A site made of a strand edge, a helix and neighboring loops poses a mixed chemical problem: a binder must satisfy exposed backbone groups, cover nonpolar side chains and accommodate the charges between them. Here the site belonged to an RNA-binding protein from Bacillota, possibly a single domain of it, and the binder was an antibody Fv. All structures were modeled, so every effect on binding is a prediction rather than a measurement.

Target sequence: MIRPGSIVRPTAGQDQDRYFVVQSVEGCWVQLSDGRKRKLEHPKRKKLCHIQETGAVLEAAVTTNKQLRKALNSLGFVRTR

Starting Fv: VH: QVQLVQSGAEVKKPGSSVKVSCKASGGSISKLLISWVRQAPGQGLEWMGWILYVVSLTNYAQKFQGRVIITADESSNTAYMELNSLKSEDTAVYYCAKREIEYDEDGIFFPSEDKIIWGQGTMVTVSS VL: DIVLTQTPLSLPVSLGDQASISCRSSQSLLSSDGNTYLHWYLQKPGQSPKLLIYKVSNRASGVPDRFSGSGSGTDFTLKISRVEAEDLGVYFCSQIGEGNRITFGAGTKLELK

This is the structural model for those sequences.
Amino acid sequence: MIRPGSIVRPTAGQDQDRYFVVQSVEGCWVQLSDGRKRKLEHPKRKKLCHIQETGAVLEAAVTTNKQLRKALNSLGFVRTR
Amino acid sequence: QVQLVQSGAEVKKPGSSVKVSCKASGGSISKLLISWVRQAPGQGLEWMGWILYVVSLTNYAQKFQGRVIITADESSNTAYMELNSLKSEDTAVYYCAKREIEYDEDGIFFPSEDKIIWGQGTMVTVSS
Amino acid sequence: DIVLTQTPLSLPVSLGDQASISCRSSQSLLSSDGNTYLHWYLQKPGQSPKLLIYKVSNRASGVPDRFSGSGSGTDFTLKISRVEAEDLGVYFCSQIGEGNRITFGAGTKLELK
Repeated sequence: MIRPGSIVRPTAGQDQDRYFVVQSVEGCWVQLSDGRKRKLEHPKRKKLCHIQETGAVLEAAVTTNKQLRKALNSLGFVRTR
Repeated sequence: QVQLVQSGAEVKKPGSSVKVSCKASGGSISKLLISWVRQAPGQGLEWMGWILYVVSLTNYAQKFQGRVIITADESSNTAYMELNSLKSEDTAVYYCAKREIEYDEDGIFFPSEDKIIWGQGTMVTVSS
Repeated sequence: DIVLTQTPLSLPVSLGDQASISCRSSQSLLSSDGNTYLHWYLQKPGQSPKLLIYKVSNRASGVPDRFSGSGSGTDFTLKISRVEAEDLGVYFCSQIGEGNRITFGAGTKLELK
């Protein structure tokens, strides 16, 4: 179930397969941010049917694009220094 | 060395919920990734999800999404796994396990894989 | 999801035998950082799993050198050069992949003939 805080991937378009947090859900539409091109203050509007849940959830709201980027970066593969 | 101690065995009826605790000692949960894994009697291991407290992030296996809630409380240094709408097939031993993390300007990384430690397990029996 | 297939599921042995356990993955386990997060665990009756081998071939602390791991890509092997009574139990391979998601092999029971 997609809700604010859900982490999703668009299924098509320029943003395909990248991680985004759902900021809001209104009917069949969601507002997406990744703290990069789709900053918190300028989210991308997508239809619900064009995104896929990842199973990951951001349980607390973040207030900066840097915080959001750091959270989303932790969804990649294991990395070492 | 961080150790993980889990809450005691529970007997539950179908349709109810269970909340298993996993207390860390010897280090803060903010420096851990905590996973939950279950094992039905005579069966293999099944990953349920994890929590990264430091970045407020959870990740759930698709099979359990919608039924499982993984949380943590830094003040008690304890992670929790709650499983709702219990069925008889949820009868299993539930384990927490940890991986150590560090944090840099780019995010989370795992400095080693040689310190993966499991809790002692919590038996949850679901019967009518 | 990545599937790990272990063979054999049951491995009867005599003490002192060499034992070999296979783990195959449905896709390459080579991570973008150049590591392979394929681990081996031993679970003795009534106990939680204990780490034996991490990242294909590295022995965890306290693990005797009669245990060795090898492999790459999709094919991995755990070997025990001389089985002792304390080695009996169920052996699992596991992998950690994208999203730090984990899957496990079904297990191989090492038991006396």

Binder residues are labeled HC (heavy chain) or LC (light chain) and numbered sequentially along each chain, not by an antibody scheme. At the start, HC S56, T58 and Y60 paired with the backbone of target E59, V57 and G55, while HC W50, V55 and L57 lay against the helix bearing target A71 and L75. LC E98 formed a salt bridge with target R9, and CDR-H3 reached the target's C-terminal tail. Each round mutated the parent sequence, meaning the best design up to that point.

When HC L57Y was introduced in round 1, the predicted complex was far weaker. The CDR-H2 leucine had nestled against target L58 and L75, whereas the variant could not be placed reliably on the target. A larger, hydroxyl-bearing ring plausibly did not fit this aliphatic patch. Leucine was retained.

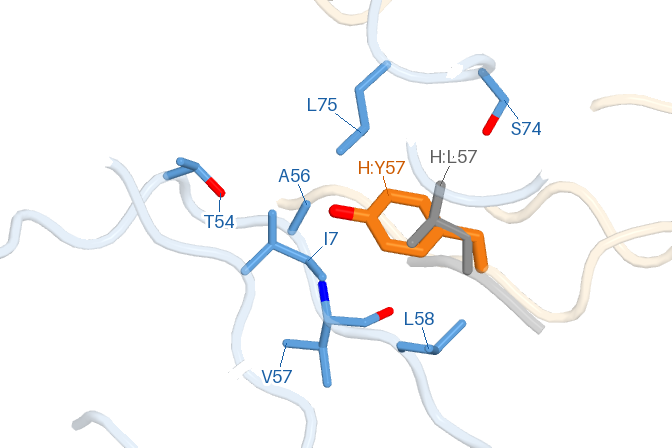
HC L57Y laid onto the parent pose near target L58 and L75, with the old side chain gray, the new one orange and target residues blue. Dashes in these pictures mark polar contacts in a single prediction; the discussion ignores those that don't recur across predictions.

In the HC E105D/F109Y variant of round 2, predicted recognition of the target was better. In CDR-H3, HC E105 had only grazed target K70, but the shorter aspartate formed a salt bridge with target K66. The tyrosine preserved the phenylalanine's contacts with target R79 and R81 and added T80. Either change could have helped, and both entered the parent sequence.

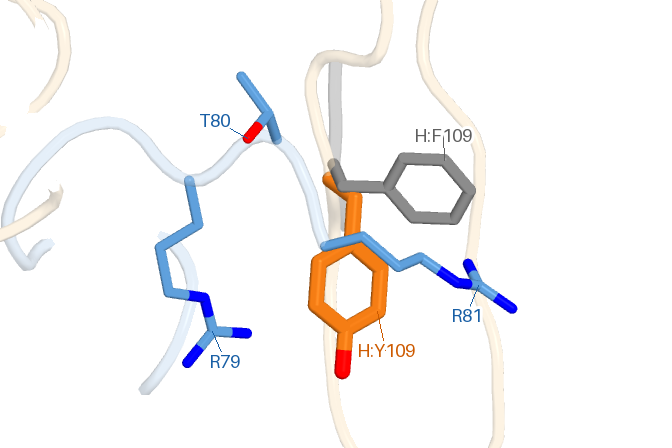
HC F109Y with target R79, T80 and R81.

The LC N100R variant of round 3 was kept, as it was predicted to bind better. The CDR-L3 asparagine had hydrogen-bonded to the backbone of target S74, while arginine merely brushed S74, L75 and F77. The benefit may have been indirect: LC Y37, E98 and G99 gained contacts with target F77, R9 and Y19, respectively, although CDR-H3 lost some with the tail.

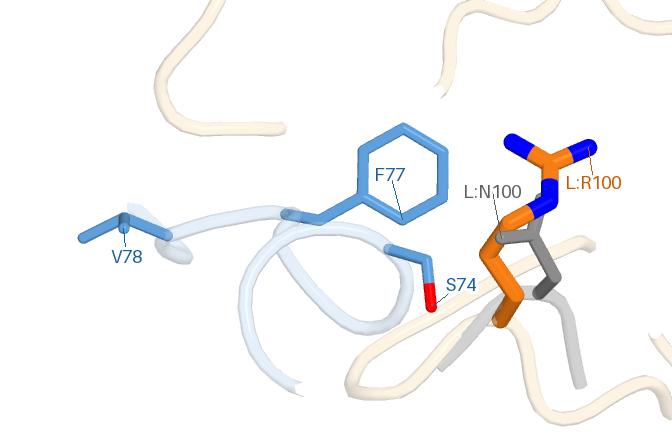
LC N100R with target S74, F77 and V78.

The LC G99N mutant of round 4 was expected to bind less avidly than the parent sequence. Its backbone still bonded to target Y19 but no longer to L75, and neighboring LC E98 lost its hydrogen bond to target Y19 and its packing against R9. Glycine, which stayed, probably allowed a loop geometry that the added side chain disturbed.

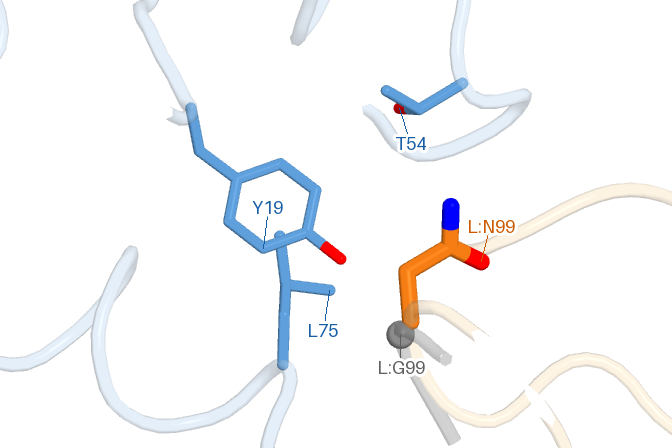
LC G99N with target Y19, T54 and L75.

In round 5, HC N59S with LC I96W yielded a binder predicted to grip the target far less firmly. Serine still touched target A56 but lacked the asparagine's hydrogen bond to its backbone. Tryptophan gave up the isoleucine's contact with target F77 and found no stable replacement. Either loss could have mattered, and both mutations were discarded.

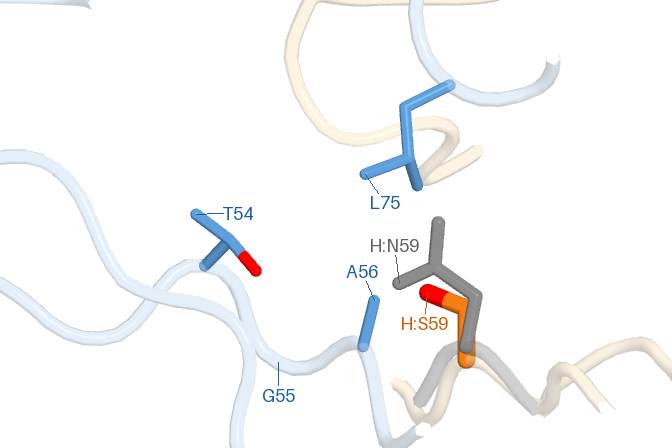
HC N59S with target T54, G55, A56 and L75.

When HC V55T and S56Y were introduced in round 6, the modeled complex was far weaker, and neither was kept. The contacts did not explain this: threonine met target A71 as valine had, and tyrosine preserved the backbone bond to target E59 while touching A60. A hydroxyl against the helix or extra bulk beside the paired backbone may have been costly.

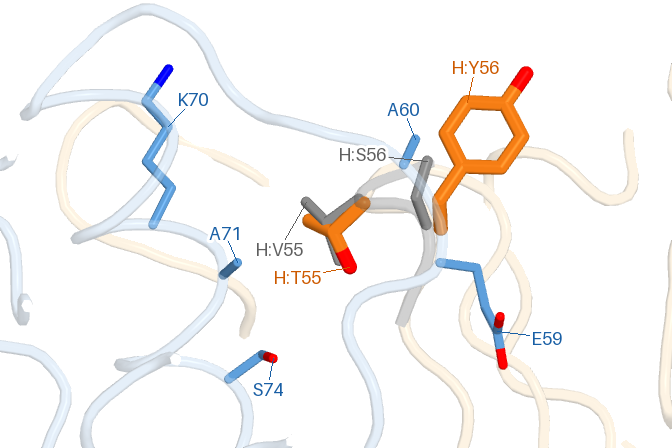
HC V55T and S56Y with target E59, A60, K70 and A71.

In the LC L30Y/S32M variant of round 7, predicted recognition was essentially intact. Position 30 of CDR-L1 made no lasting target contact with either side chain. Methionine rested against target F77, which serine had only skimmed, but LC Y37 lost its contact with that ring, suggesting an even trade. The parent sequence stood.

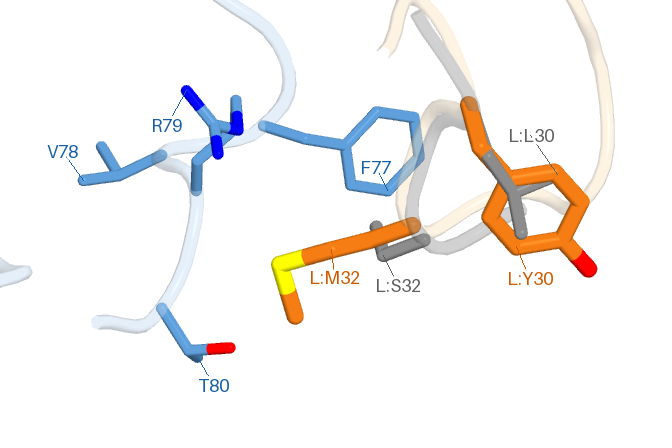
LC L30Y and S32M with target F77, V78, R79 and T80.

The LC Y37F variant of round 8 brought no appreciable gain or loss in predicted binding and was not adopted. Without its hydroxyl, the CDR-L1 ring contacted target V78 instead of F77. Both partners are nonpolar, and the hydroxyl apparently contributed little.

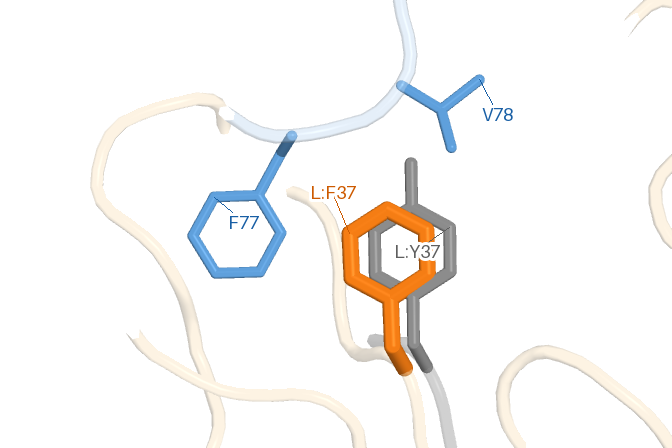
LC Y37F with target F77 and V78.

The HC L52M/LC L29M mutant of round 9 was expected to bind less avidly and was set aside. Like the leucines they replaced, HC M52 scarcely reached target S74 and LC M29 had no consistent target partner. LC E98 lost packing against target R9 while the HC gained contacts with the helix, leaving no clear explanation for the decline.

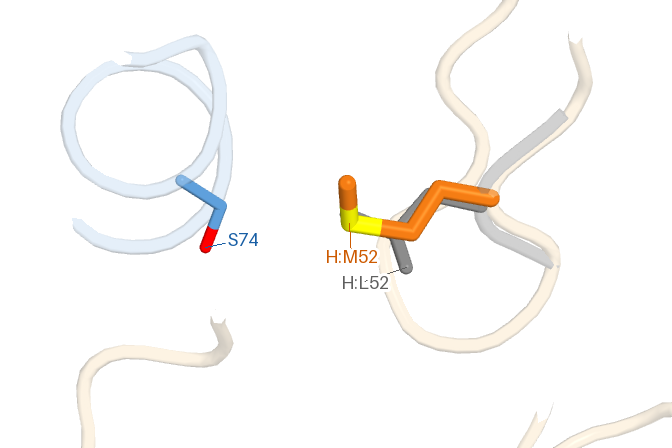
HC L52M with target S74.

In round 10, HC T58V with LC S31N yielded a binder predicted to grip more firmly, and both were carried forward. Valine kept the backbone pairing with target V57 but gave up the threonine's side-chain hydrogen bonds to V57 and E59, which thus appeared dispensable. LC N31 lay against target F77 as serine had, and LC R100 gained a bond to the backbone of target S74. Valine's preference for extended backbones may have helped, but neither mutation was tested alone.

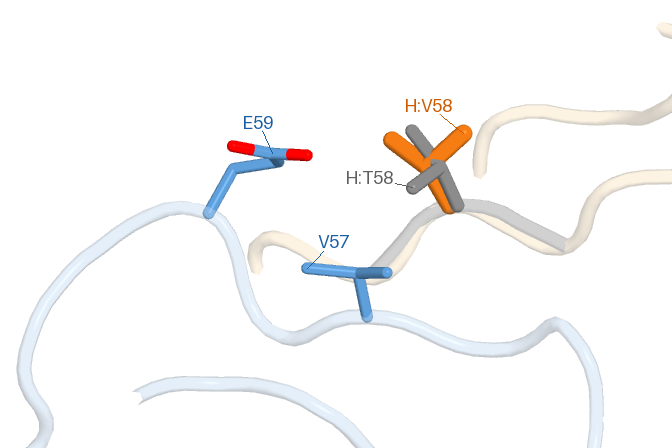
HC T58V with target V57 and E59.

When HC V55R was introduced in round 11, the predicted complex was far weaker. Valine had sat against target K70 and A71, whereas the arginine variant had no dependable binding pose. A long cation was probably ill suited to this close approach to a helix carrying positive charges of its own. Valine remained.

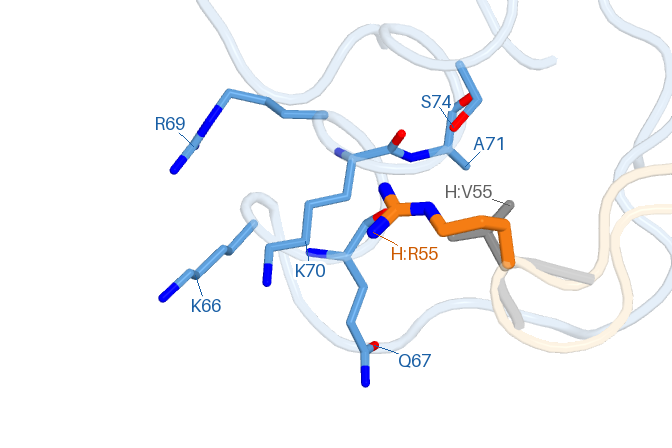
HC V55R laid onto the parent pose near target K66, R69, K70 and A71.

In the HC G107E/LC R100K variant of round 12, computed recognition was about unchanged. By now LC R100 contacted target F77 and bonded to the backbone of S74, L75 and G76. Lysine reproduced all but the L75 bond, suggesting that either cation could serve at the helix end. HC E107, like the glycine, hardly reached the target. Neither mutation was taken up.

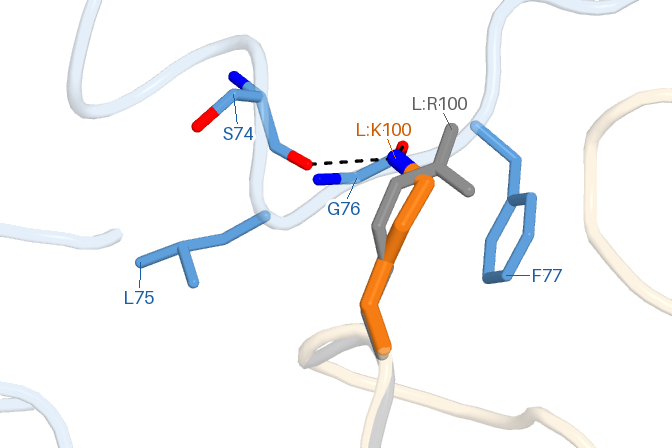
LC R100K with target S74, L75, G76 and F77.

The HC L52Y variant of round 13 was dropped, with far worse predicted binding. Tyrosine pressed against target S74, which leucine had only grazed, so added contact did not mean a better fit. The ring may have crowded the helix or distorted CDR-H2, though the contacts did not establish this.

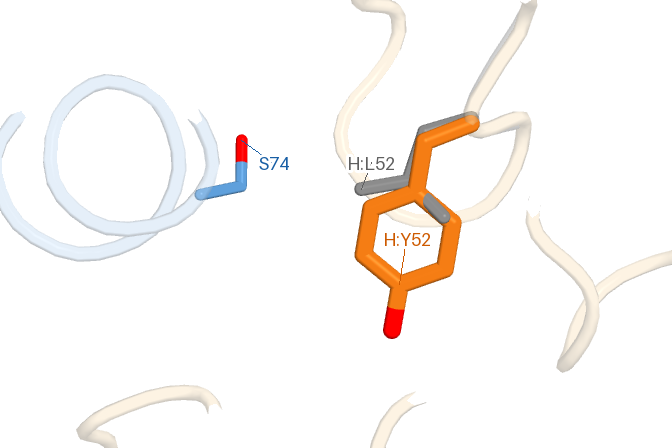
HC L52Y with target S74.

The HC I108V/F110P mutant of round 14 was expected to bind about as well as the parent sequence, which was retained. Neither original CDR-H3 residue had held a steady target contact. Proline made none either, while valine touched target S74 and bonded to it through its own backbone. LC R100 lost its contacts with target L75 and F77, possibly offsetting that gain.

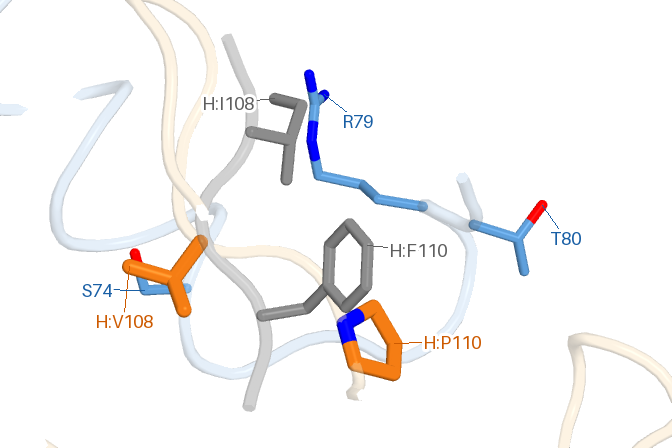
HC I108V and F110P near target S74, R79 and T80, with the parent binder laid onto the new pose.

In round 15, HC V55W with LC R100Y yielded a binder predicted to grip far less firmly, and both were rejected. Tryptophan still met target K70 and A71, but with much more bulk than valine. Tyrosine kept contact with target F77 yet lost the arginine's bonds to the backbone of S74, L75 and G76. Crowding, lost hydrogen bonds or both could have been responsible.

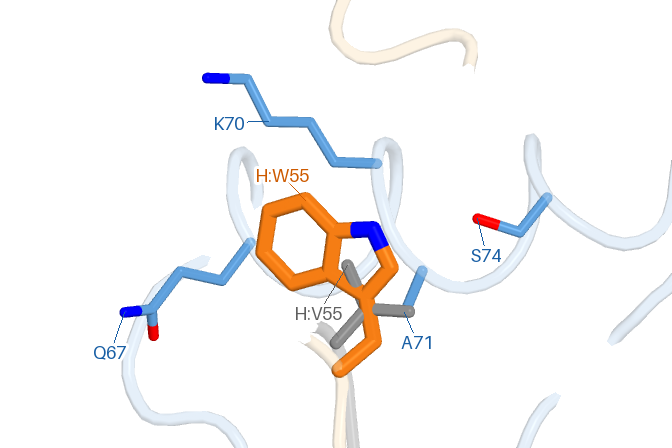
HC V55W with target Q67, K70, A71 and S74.

When HC N59V was introduced in round 16, the modeled complex was weaker. Both side chains touched target A56, and the only contact lost was LC E98 packing against target R9. Asparagine, which was retained, had bonded to the backbone of target A56 in some models. Valine cannot do so and serine had not, which offered a tentative explanation.

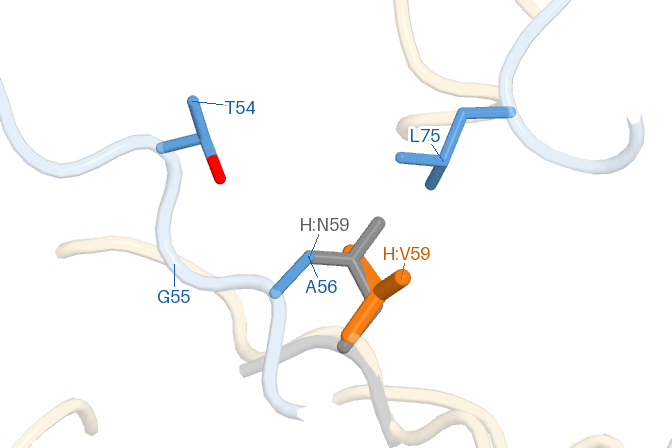
HC N59V with target T54, G55, A56 and L75.

In the HC I108V variant of round 17, predicted recognition was much the same, and the parent sequence stood. Unlike isoleucine, valine bonded through its backbone to target S74, and HC D105 gained a salt bridge with target K66. LC R100, however, lost its bond to target S74, so contacts seemed redistributed without net benefit.

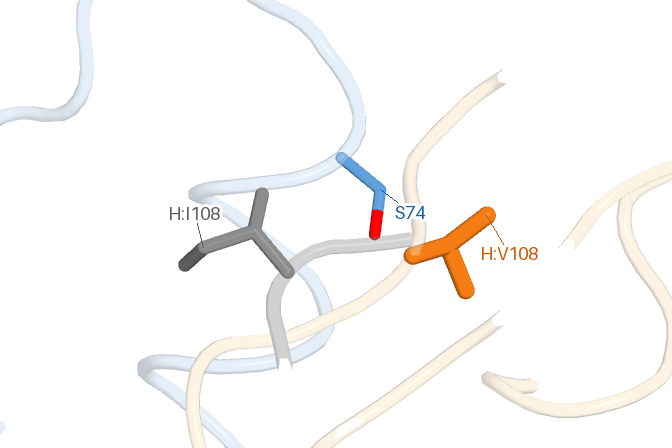
HC I108V near target S74, with the parent binder laid onto the new pose.

The best design overall was that of round 10, carrying HC T58V, E105D and F109Y with LC S31N and N100R. It was predicted to bind far better than the starting Fv, and its interface was modeled with confidence.

Final Fv: VH: QVQLVQSGAEVKKPGSSVKVSCKASGGSISKLLISWVRQAPGQGLEWMGWILYVVSLVNYAQKFQGRVIITADESSNTAYMELNSLKSEDTAVYYCAKREIEYDDDGIYFPSEDKIIWGQGTMVTVSS VL: DIVLTQTPLSLPVSLGDQASISCRSSQSLLNSDGNTYLHWYLQKPGQSPKLLIYKVSNRASGVPDRFSGSGSGTDFTLKISRVEAEDLGVYFCSQIGEGRRITFGAGTKLELK

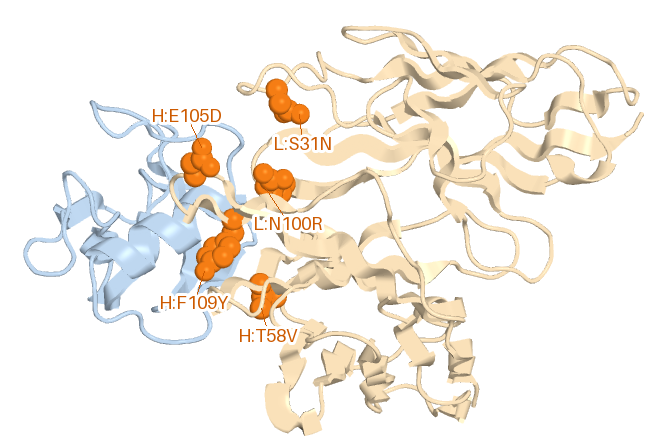
The whole final complex, with the target pale blue, the binder pale orange and side chains that differ from the start as orange spheres.

Taken together, the predictions favored backbone pairing of HC positions 56, 58 and 60 with target E59, V57 and G55, flanked by closely fitted side chains. These were a small nonpolar HC V55 against target K70 and A71, an aliphatic HC L57 sharing target L75 with HC W50, and a polar HC N59 beside target A56. HC position 58 did not appear to need a hydroxyl.

On the LC, they favored an acidic E98 facing target R9 and Y19, glycine at LC 99, and a long cation at LC 100 for the backbone at the helix end. LC N31, D33, Y37 and I96 surrounded target F77, with phenylalanine tolerated at LC 37. HC D105 and Y109 were favored as a pair, although CDR-H3 contacts varied between models and were absent from the final interface. The predictions argued against tyrosine at HC 52 or 57, arginine at HC 55, valine at HC 59 and asparagine at LC 99. Large aromatics at HC 55 or 56 and LC 96 or 100 also looked unfavorable, but were tested only alongside other mutations.